# Reading substitutions in a minibinder against a DUF385 protein

The target is a DUF385 domain-containing protein from the Terrabacteria group, or possibly one domain of it: MLTLEVRGRTSGKIITFPLVVTPIEDQRYLVSMLGNDAQWVKNVRAASGKAYIRCGKRTEVRLEDVPAQQRPPILKKYLQRAPGARPHIPVNKDAPLVEFEKVAADYPVFRIIPVS

The starting binder is a 78-residue minibinder: QSFEEMSAREKIKFYESLARRELARSAERKVRRAGGDRARAREIREEADDLFDSFQGHLDAGGSPADAFRLLERFLRQ

The predicted pose of the binder on its target:
């Protein structure tokens, strides 16, 4: 869990809320279970991925949009770490990756790239 | 169909719809009280939009919809 800080695309003010972090090896990802119409996804895309994360220390990051074909293993790991998301993504957490491929385009995934 | 019988997805959609309607209604009430002050009206509408964005982010985090809705209470009450 971390706090995401992203500029509101209309107000220009910083909007803040928590998100589950999905770690895979040395990479970290954010997922929207609400999908492409989630406001924070729209705000991140409008900011060209510019954001800040806070997990104690505040860090400037670039949130890189992960192409749909690369999302399945990330979505599967996300469902294992975020039990509350299981009712919202219509794939079993234990299903083979091919089942995640069928829905991958509907669930945005961003790779967290530190800017330092 | 009662709220308690709703799926988790249905509950999120219910709270999203409720938040949008209540924020819009409250924003328009505040705008009318601003008496034609266009800068103040813009600020009120932008605040409502930012509150919705934060509210929805808390839902996307898996937070309780009722707890996320409490973020809006001060704005709605005024």
């Amino acid at each position: 869990m971390l706090t995401l800080e992203v500029r509101g695309r209309t107000s220009g003010k910083i909007i803040t809320f928590p998100l589950v972090v999905t770690p895979i090896e040395d990479q970290r990802y954010l997922v929207s279970m609400l999908g492409n119409d989630a406001q924070w996804v729209k705000n991140v895309r409008a900011a060209s991925g510019k954001a800040y994360i806070r997990c104690g220390k505040r860090t400037e990051v670039r949130l890189e949009d992960v192409p749909a074909q690369q999302r399945p293993p990330i979505l599967k790991k996300y469902l294992q770490r975020a039990p509350g998301a299981r009712p919202h993504i219509p794939v079993n957490k234990d299903a083979p990756l091919v089942e995640f491929e069928k829905v991958a385009a509907d669930y945005p995934v961003f790779r967290i790239i530190p800017v330092s | 169909q009662s709220f308690e019988e709703m799926s988790a997805r249905e509950k999120i959609k219910f709270y999203e719809s409720l938040a949008r309607r209540e924020l819009a209604r409250s924003a328009e009430r505040k705008v009318r009280r601003a008496g034609g002050d266009r800068a103040r009206a813009r600020e009120i509408r932008e605040e409502a939009d930012d509150l919705f964005d934060s509210f929805q982010g808390h839902l996307d985090a898996g937070g309780s919809p009722a707890d996320a809705f409490r973020l809006l209470e001060r704005f709605l009450r005024q």

The binder's second helix lies across a site made of several elements of the target: Ser11 in a loop, the strand from Ile15 to Pro18, the loop from Ser32 to Leu34, and a helix bearing Gln39, Trp40 and Asn43. The binder's first helix reaches the target's Leu34, Pro87 and His88.

Nothing here is measured; every structure and every effect is predicted. Each round alters the parent sequence, meaning the best design so far, and is judged against it.

## Round 1: D50W and Q56I

The predicted consequence of D50W with Q56I is greatly weakened binding. In the parent, Asp50 hydrogen-bonds to the target's Ser11 and rests on Ile15, while Gln56 contacts Leu34 and Gln39 and bonds to the latter's backbone. The variant has no reliable binding pose. Trading polar groups for hydrophobic bulk may be costly at either position, and the parent stays.

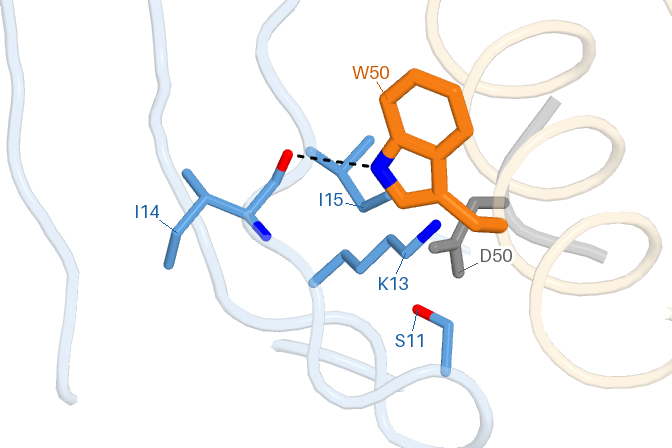
D50W near Ser11 and Ile15, with the old side chain in gray, the new one in orange and target residues in blue. Each close-up shows one of several predicted models, with close polar atoms joined by dashes; the discussion ignores those that don't recur across predictions.

## Round 2: S26A and Q56E

S26A and Q56E in the binder are expected to raise affinity for the target. Position 26, in the first helix, has no steady target contact before or after. Glu56 keeps the contacts of glutamine and adds the target's Ala38. Its carboxylate may suit the Gln39 backbone at the start of a helix, while alanine may stabilize the binder's own helix. Neither effect is isolated, and both substitutions carry forward.

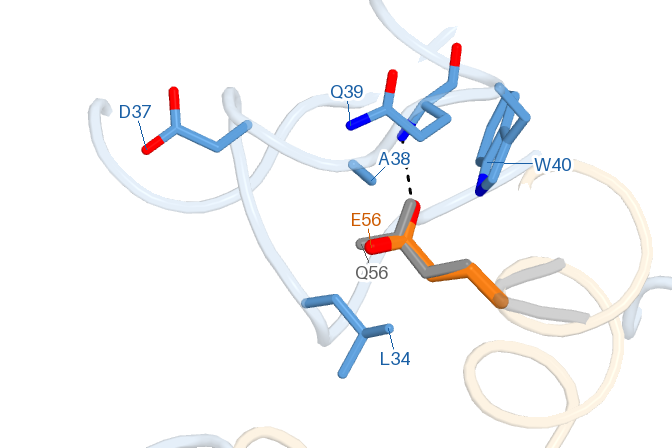
Q56E beside the target's Leu34, Ala38 and Gln39.

## Round 3: I12L

Under I12L, the modelled interface becomes much weaker. Both side chains lie against the target's Leu34 and His88, so the contacts do not explain the drop. Isoleucine branches closer to the backbone than leucine, and that shape may matter here. The parent keeps Ile12.

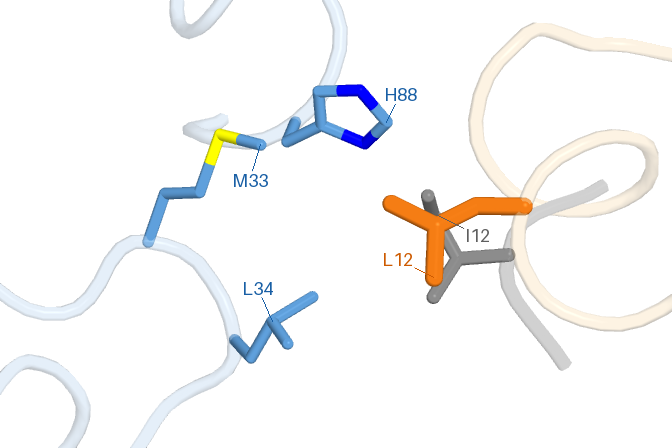
I12L near the target's Met33, Leu34 and His88.

## Round 4: I12T and S54A

As a result of I12T and S54A, predicted affinity is gained. Threonine retains isoleucine's beta-branching and its contact with the target's Leu34, but lets go of His88. Ala54 gives up serine's hydrogen bond to the Thr16 backbone and only grazes the strand from Ile15 to Phe17. Lost contacts do not account for a gain, though alanine's preference for helices may help. Both substitutions enter the parent sequence.

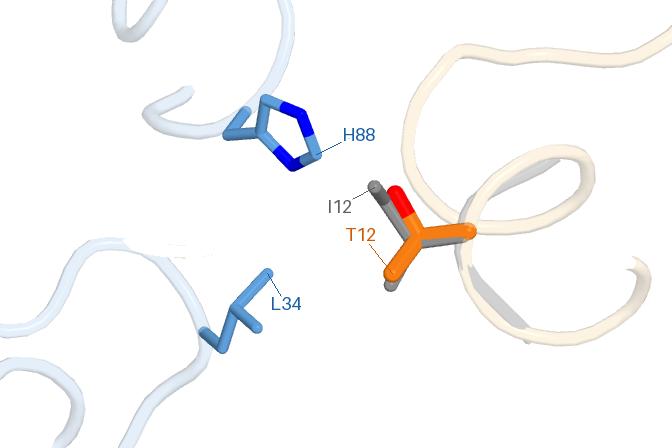
I12T beside the target's Leu34 and His88.

## Round 5: R9W and L59Y

In the prediction, the variant with R9W and L59Y seems to bind far less strongly than the parent. The binder's Arg9 only brushes the target's Met33, Leu34 and His88, and Leu59 only brushes Met33. With aromatic rings at both positions, no dependable pose emerges. Light contact evidently need not mean spare room, and the pair is dropped.

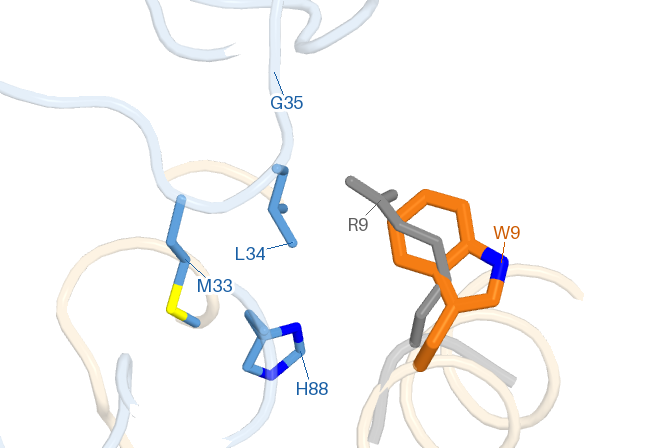
R9W near the target's Met33, Leu34 and His88.

## Round 6: D60E

The D60E variant's predicted engagement with the target fades sharply. Asp60 hydrogen-bonds to the target's Ser32 and Trp40 and to the backbone of Met33 and Leu34. Glu60 keeps most of this and reaches Leu19, but loses the Leu34 backbone bond.

Other contacts shift too. The binder's Ala8, Thr12 and His58 part from His88, Leu34 and Phe17 respectively, while its Arg9 settles on His88 and Leu59 on Leu34. The charge is unchanged, so the extra methylene probably displaces the binder. Asp60 stays.

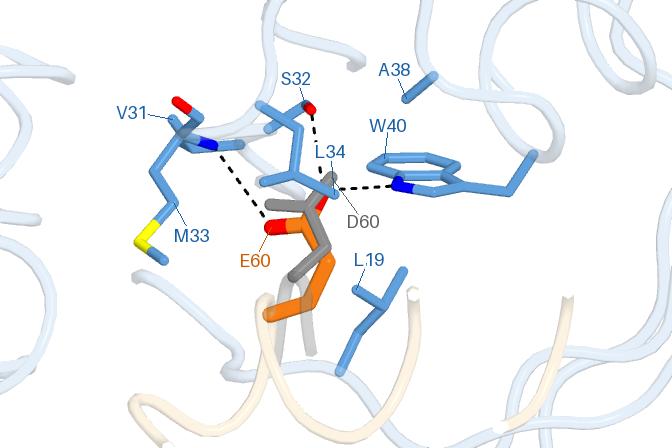
D60E among the target's Leu19, Ser32, Met33, Leu34 and Trp40.

## Round 7: L59A and D60F

The computed consequence of L59A with D60F is a large loss of binding. Ala59 shortens a side chain that skimmed the target's Met33, and Phe60 puts a nonpolar ring where aspartate bonded to the loop and Trp40. No convincing pose remains. Given round 6, position 60 is the likelier cause, and neither substitution is kept.

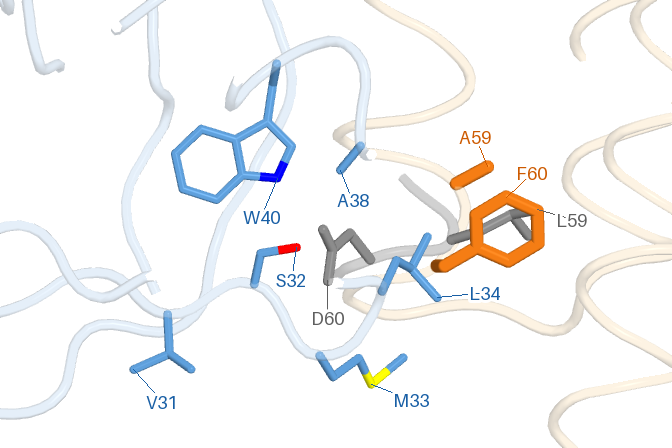
D60F and L59A, laid onto the earlier design's pose, near the target's Ser32, Met33, Leu34 and Trp40.

## Round 8: A54M and D60N

A54M and D60N are expected to lower affinity greatly. Methionine adds length where Ala54 sits close to the target's strand. Asparagine matches the size of Asp60, but loses its charge and swaps an accepting oxygen for a donating group, probably a poor partner for backbone NH groups. Either could explain the lack of a reliable pose, and the parent stands.

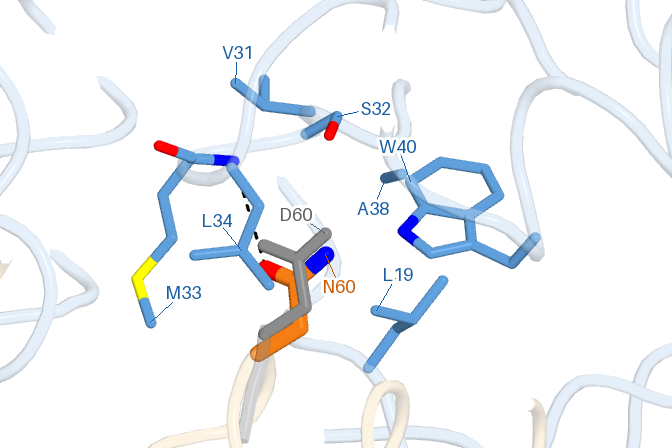
D60N beside the target's Ser32, Met33, Leu34 and Trp40.

## Round 9: A61G

Under A61G, the predicted interface becomes stronger. In the parent, Ala61 presses on the target's Pro18 and Leu19, whereas Gly61 makes only glancing contact with these, Met1 and Val20. Glycine usually costs helix stability, but removing the methyl group may let the binder sit more comfortably against the strand. A61G joins the parent sequence.

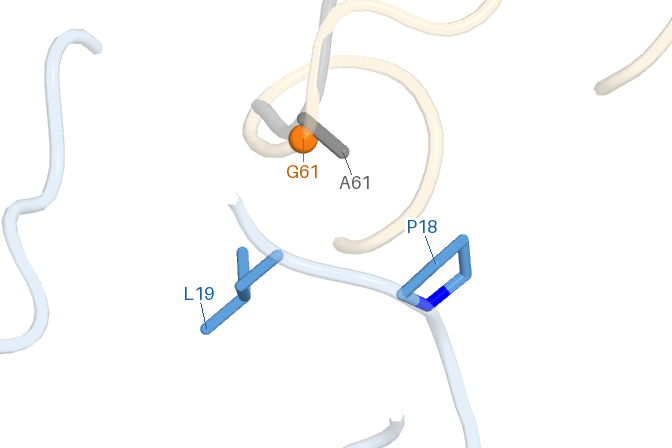
A61G facing the target's Pro18 and Leu19.

## Round 10: E46D

As a result of E46D, predicted affinity is neither clearly gained nor lost. Both acids touch the target's Ser11 at the edge of the site. Side-chain length seems to matter little here, unlike at position 60. The parent retains Glu46.

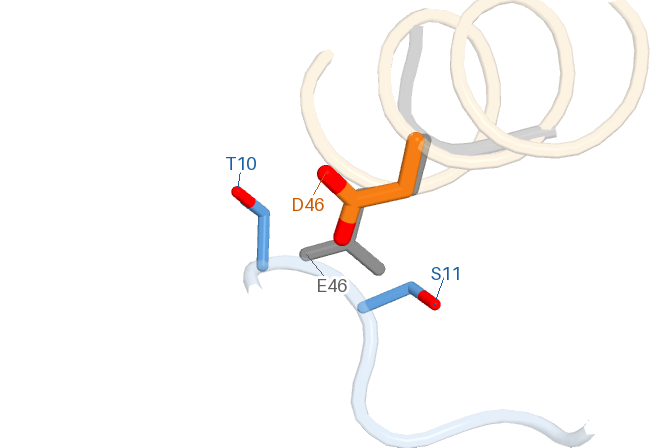
E46D near the target's Thr10 and Ser11.

## Round 11: F52L and D60S

The variant with F52L and D60S appears, by computation, to bind much less strongly than the parent. Leucine replaces the ring that lay on the target's Gln39. Serine is probably too short, with its lone hydroxyl, to bridge the loop and Trp40 as Asp60 does. The variant finds no trustworthy pose and is set aside.

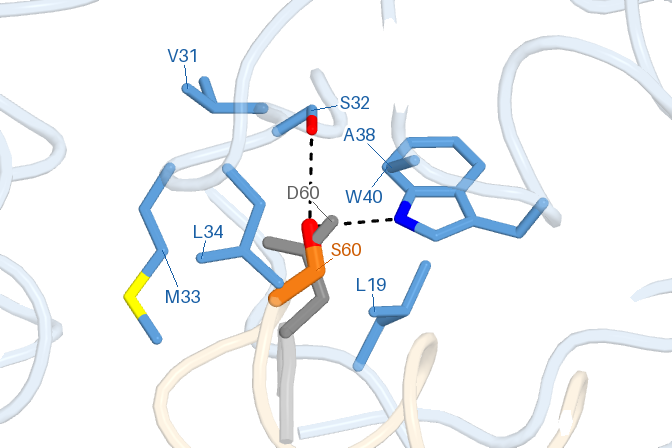
D60S near the target's Ser32, Met33, Leu34 and Trp40.

## Round 12: A8V and D53E

With A8V and D53E, predicted engagement with the target fades. Val8 touches the target's Pro87 and His88, as alanine did. Glu53 keeps aspartate's contacts with Ile15 and Gln39 and its hydrogen bond to Asn43, and adds a salt bridge to the target's Arg9. Meanwhile, the binder's Thr12 moves from Leu34 to His88, perhaps because valine nudges the first helix. A new salt bridge does not guarantee a better design, and the pair is dropped.

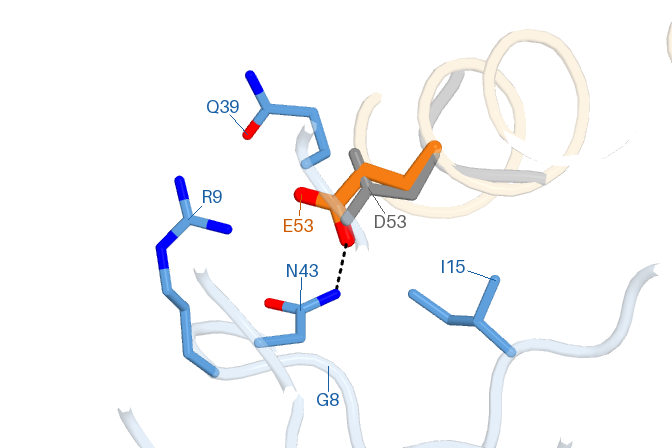
D53E among the target's Arg9, Ile15, Gln39 and Asn43.

## Round 13: E56S and G57L

The modelled consequence of E56S with G57L is severely weakened binding. The parent's Glu56 lies on the target's Leu34 and Ala38 and bonds to the Gln39 backbone, probably beyond serine's reach. Gly57 passes close to Phe17, Pro18, Leu19 and Trp40, where leucine may not fit. No credible pose is found, and the parent is unchanged.

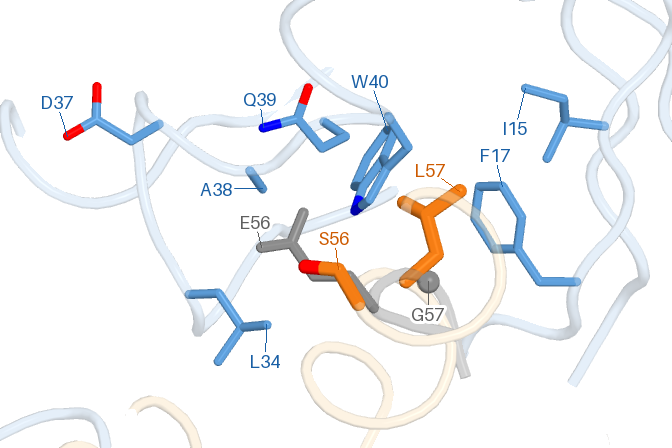
G57L and E56S, laid onto the earlier design's pose, near the target's Phe17, Leu34, Gln39 and Trp40.

## Round 14: D50L and D60G

D50L and D60G are expected to lower affinity steeply. Leucine cannot reproduce the bond from Asp50 to the target's Ser11, and glycine has no side chain to meet Ser32, Trp40 or the loop backbone. Removing both polar attachments plausibly explains why no reliable pose survives. Both aspartates stay.

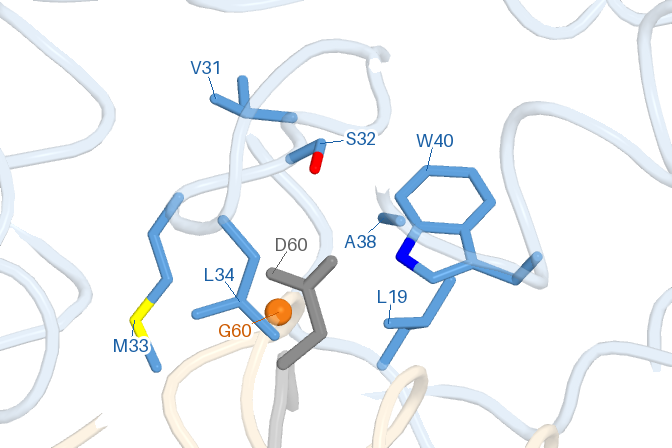
D60G near the target's Ser32, Met33, Leu34 and Trp40.

## Round 15: D53E and E56R

Under D53E and E56R, the predicted interface becomes far weaker. The first lengthens the acid that bonds to the target's Asn43, and the second puts a long, positive side chain beside the Gln39 backbone. Glu53 allowed a defined pose in round 12, so its absence here points toward Arg56 without proving it responsible. Neither is adopted.

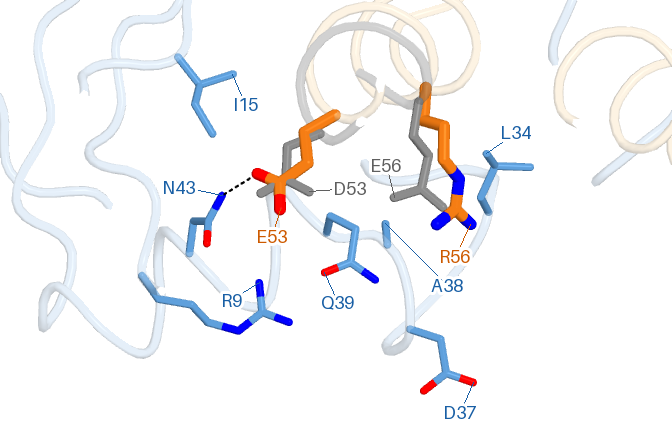
D53E and E56R near the target's Arg9, Leu34, Gln39 and Asn43.

## Round 16: F52M and E56M

As a result of F52M and E56M, some predicted affinity is lost. Met52 has no steady contact where phenylalanine lay on the target's Gln39. Met56 only grazes Leu34, giving up Ala38 and the Gln39 backbone bond. The binder's Asp53 gains a salt bridge to the target's Arg9, which apparently cannot compensate. The parent stands.

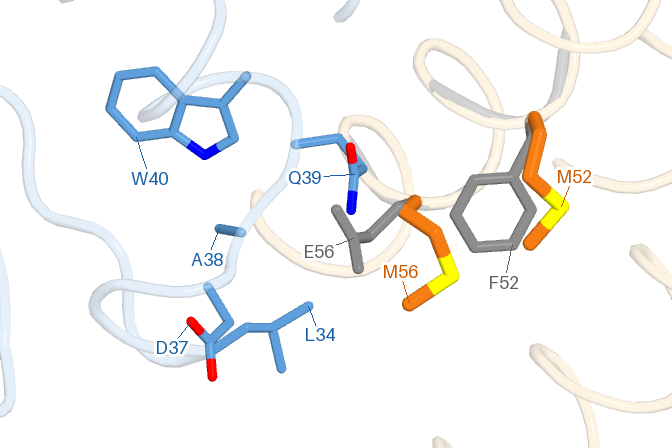
E56M and F52M near the target's Leu34, Ala38 and Gln39.

## Round 17: F52Q and E56N

The variant with F52Q and E56N seems, in the model, to bind far less strongly than the parent. Glutamine removes the aromatic surface against the target's Gln39, and asparagine may be too short to reach that residue's backbone as Glu56 does. With no dependable pose, the two effects cannot be separated, and both substitutions are dropped.

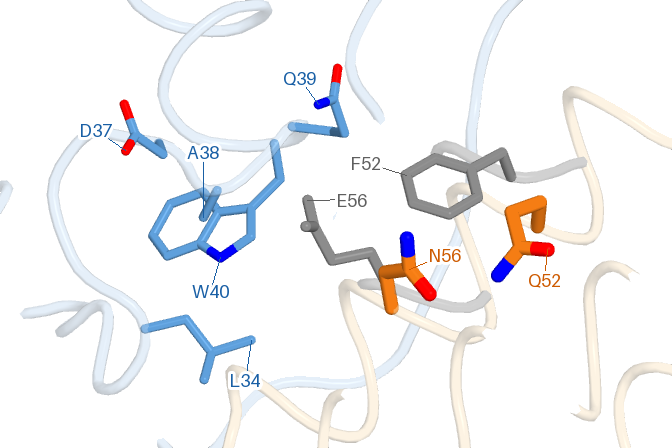
E56N and F52Q beside the target's Leu34, Ala38 and Gln39.

## Round 18: T12I

The T12I variant's predicted engagement likely remains steady. Isoleucine keeps threonine's contact with the target's Leu34 and regains His88, to no clear benefit. This suggests that S54A supplied the gain in round 4, although the parent has since acquired Gly61. Thr12 stays.

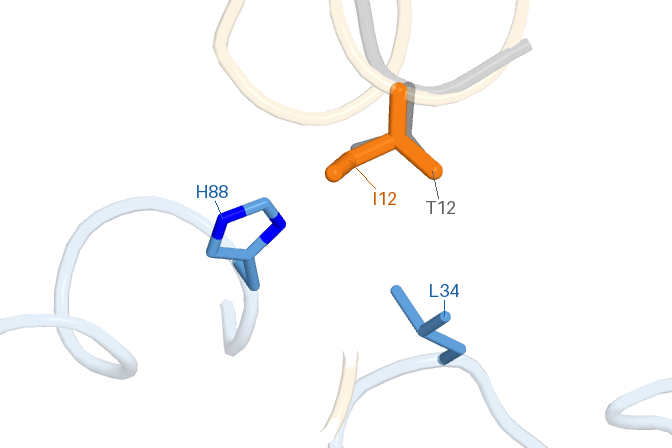
T12I beside the target's Leu34 and His88.

## What this target wants from a binder

The best design is the one from round 9, carrying I12T, S26A, S54A, Q56E and A61G: QSFEEMSAREKTKFYESLARRELARAAERKVRRAGGDRARAREIREEADDLFDAFEGHLDGGGSPADAFRLLERFLRQ

It is predicted to bind far better than the starting design, with a confidently modelled interface.

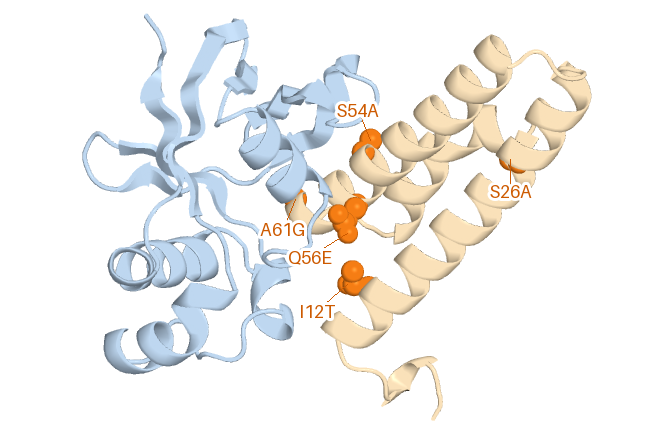
The final complex, with the target in pale blue, the binder in pale orange and side chains that differ from the start as orange spheres.

Above all, the predictions favor aspartate at binder position 60, bonding to the target's Ser32, Trp40 and the backbone of Met33 and Leu34. Every variant that replaces it fares far worse, even with glutamate as the only change.

They also favor Glu56 at the target's Gln39 backbone, Phe52 against Gln39, Asp50 at Ser11 and Asp53 at Asn43, though these positions are tested only in pairs. The binder's His58, never varied, rests on Phe17 and Pro18. Along that target strand, small side chains are favored: Ala54, Gly57 and Gly61.

In the binder's first helix, the predictions favor Ala8 against the target's Pro87 and His88, and beta-branched threonine or isoleucine at position 12 against Leu34. Position 46 accepts either acid.

The predictions argue against leucine at position 12, added bulk where the binder already skims the target, and exchanging hydrogen-bonding acids for hydrophobic side chains. Precise fit appears to count for more here than extra contact.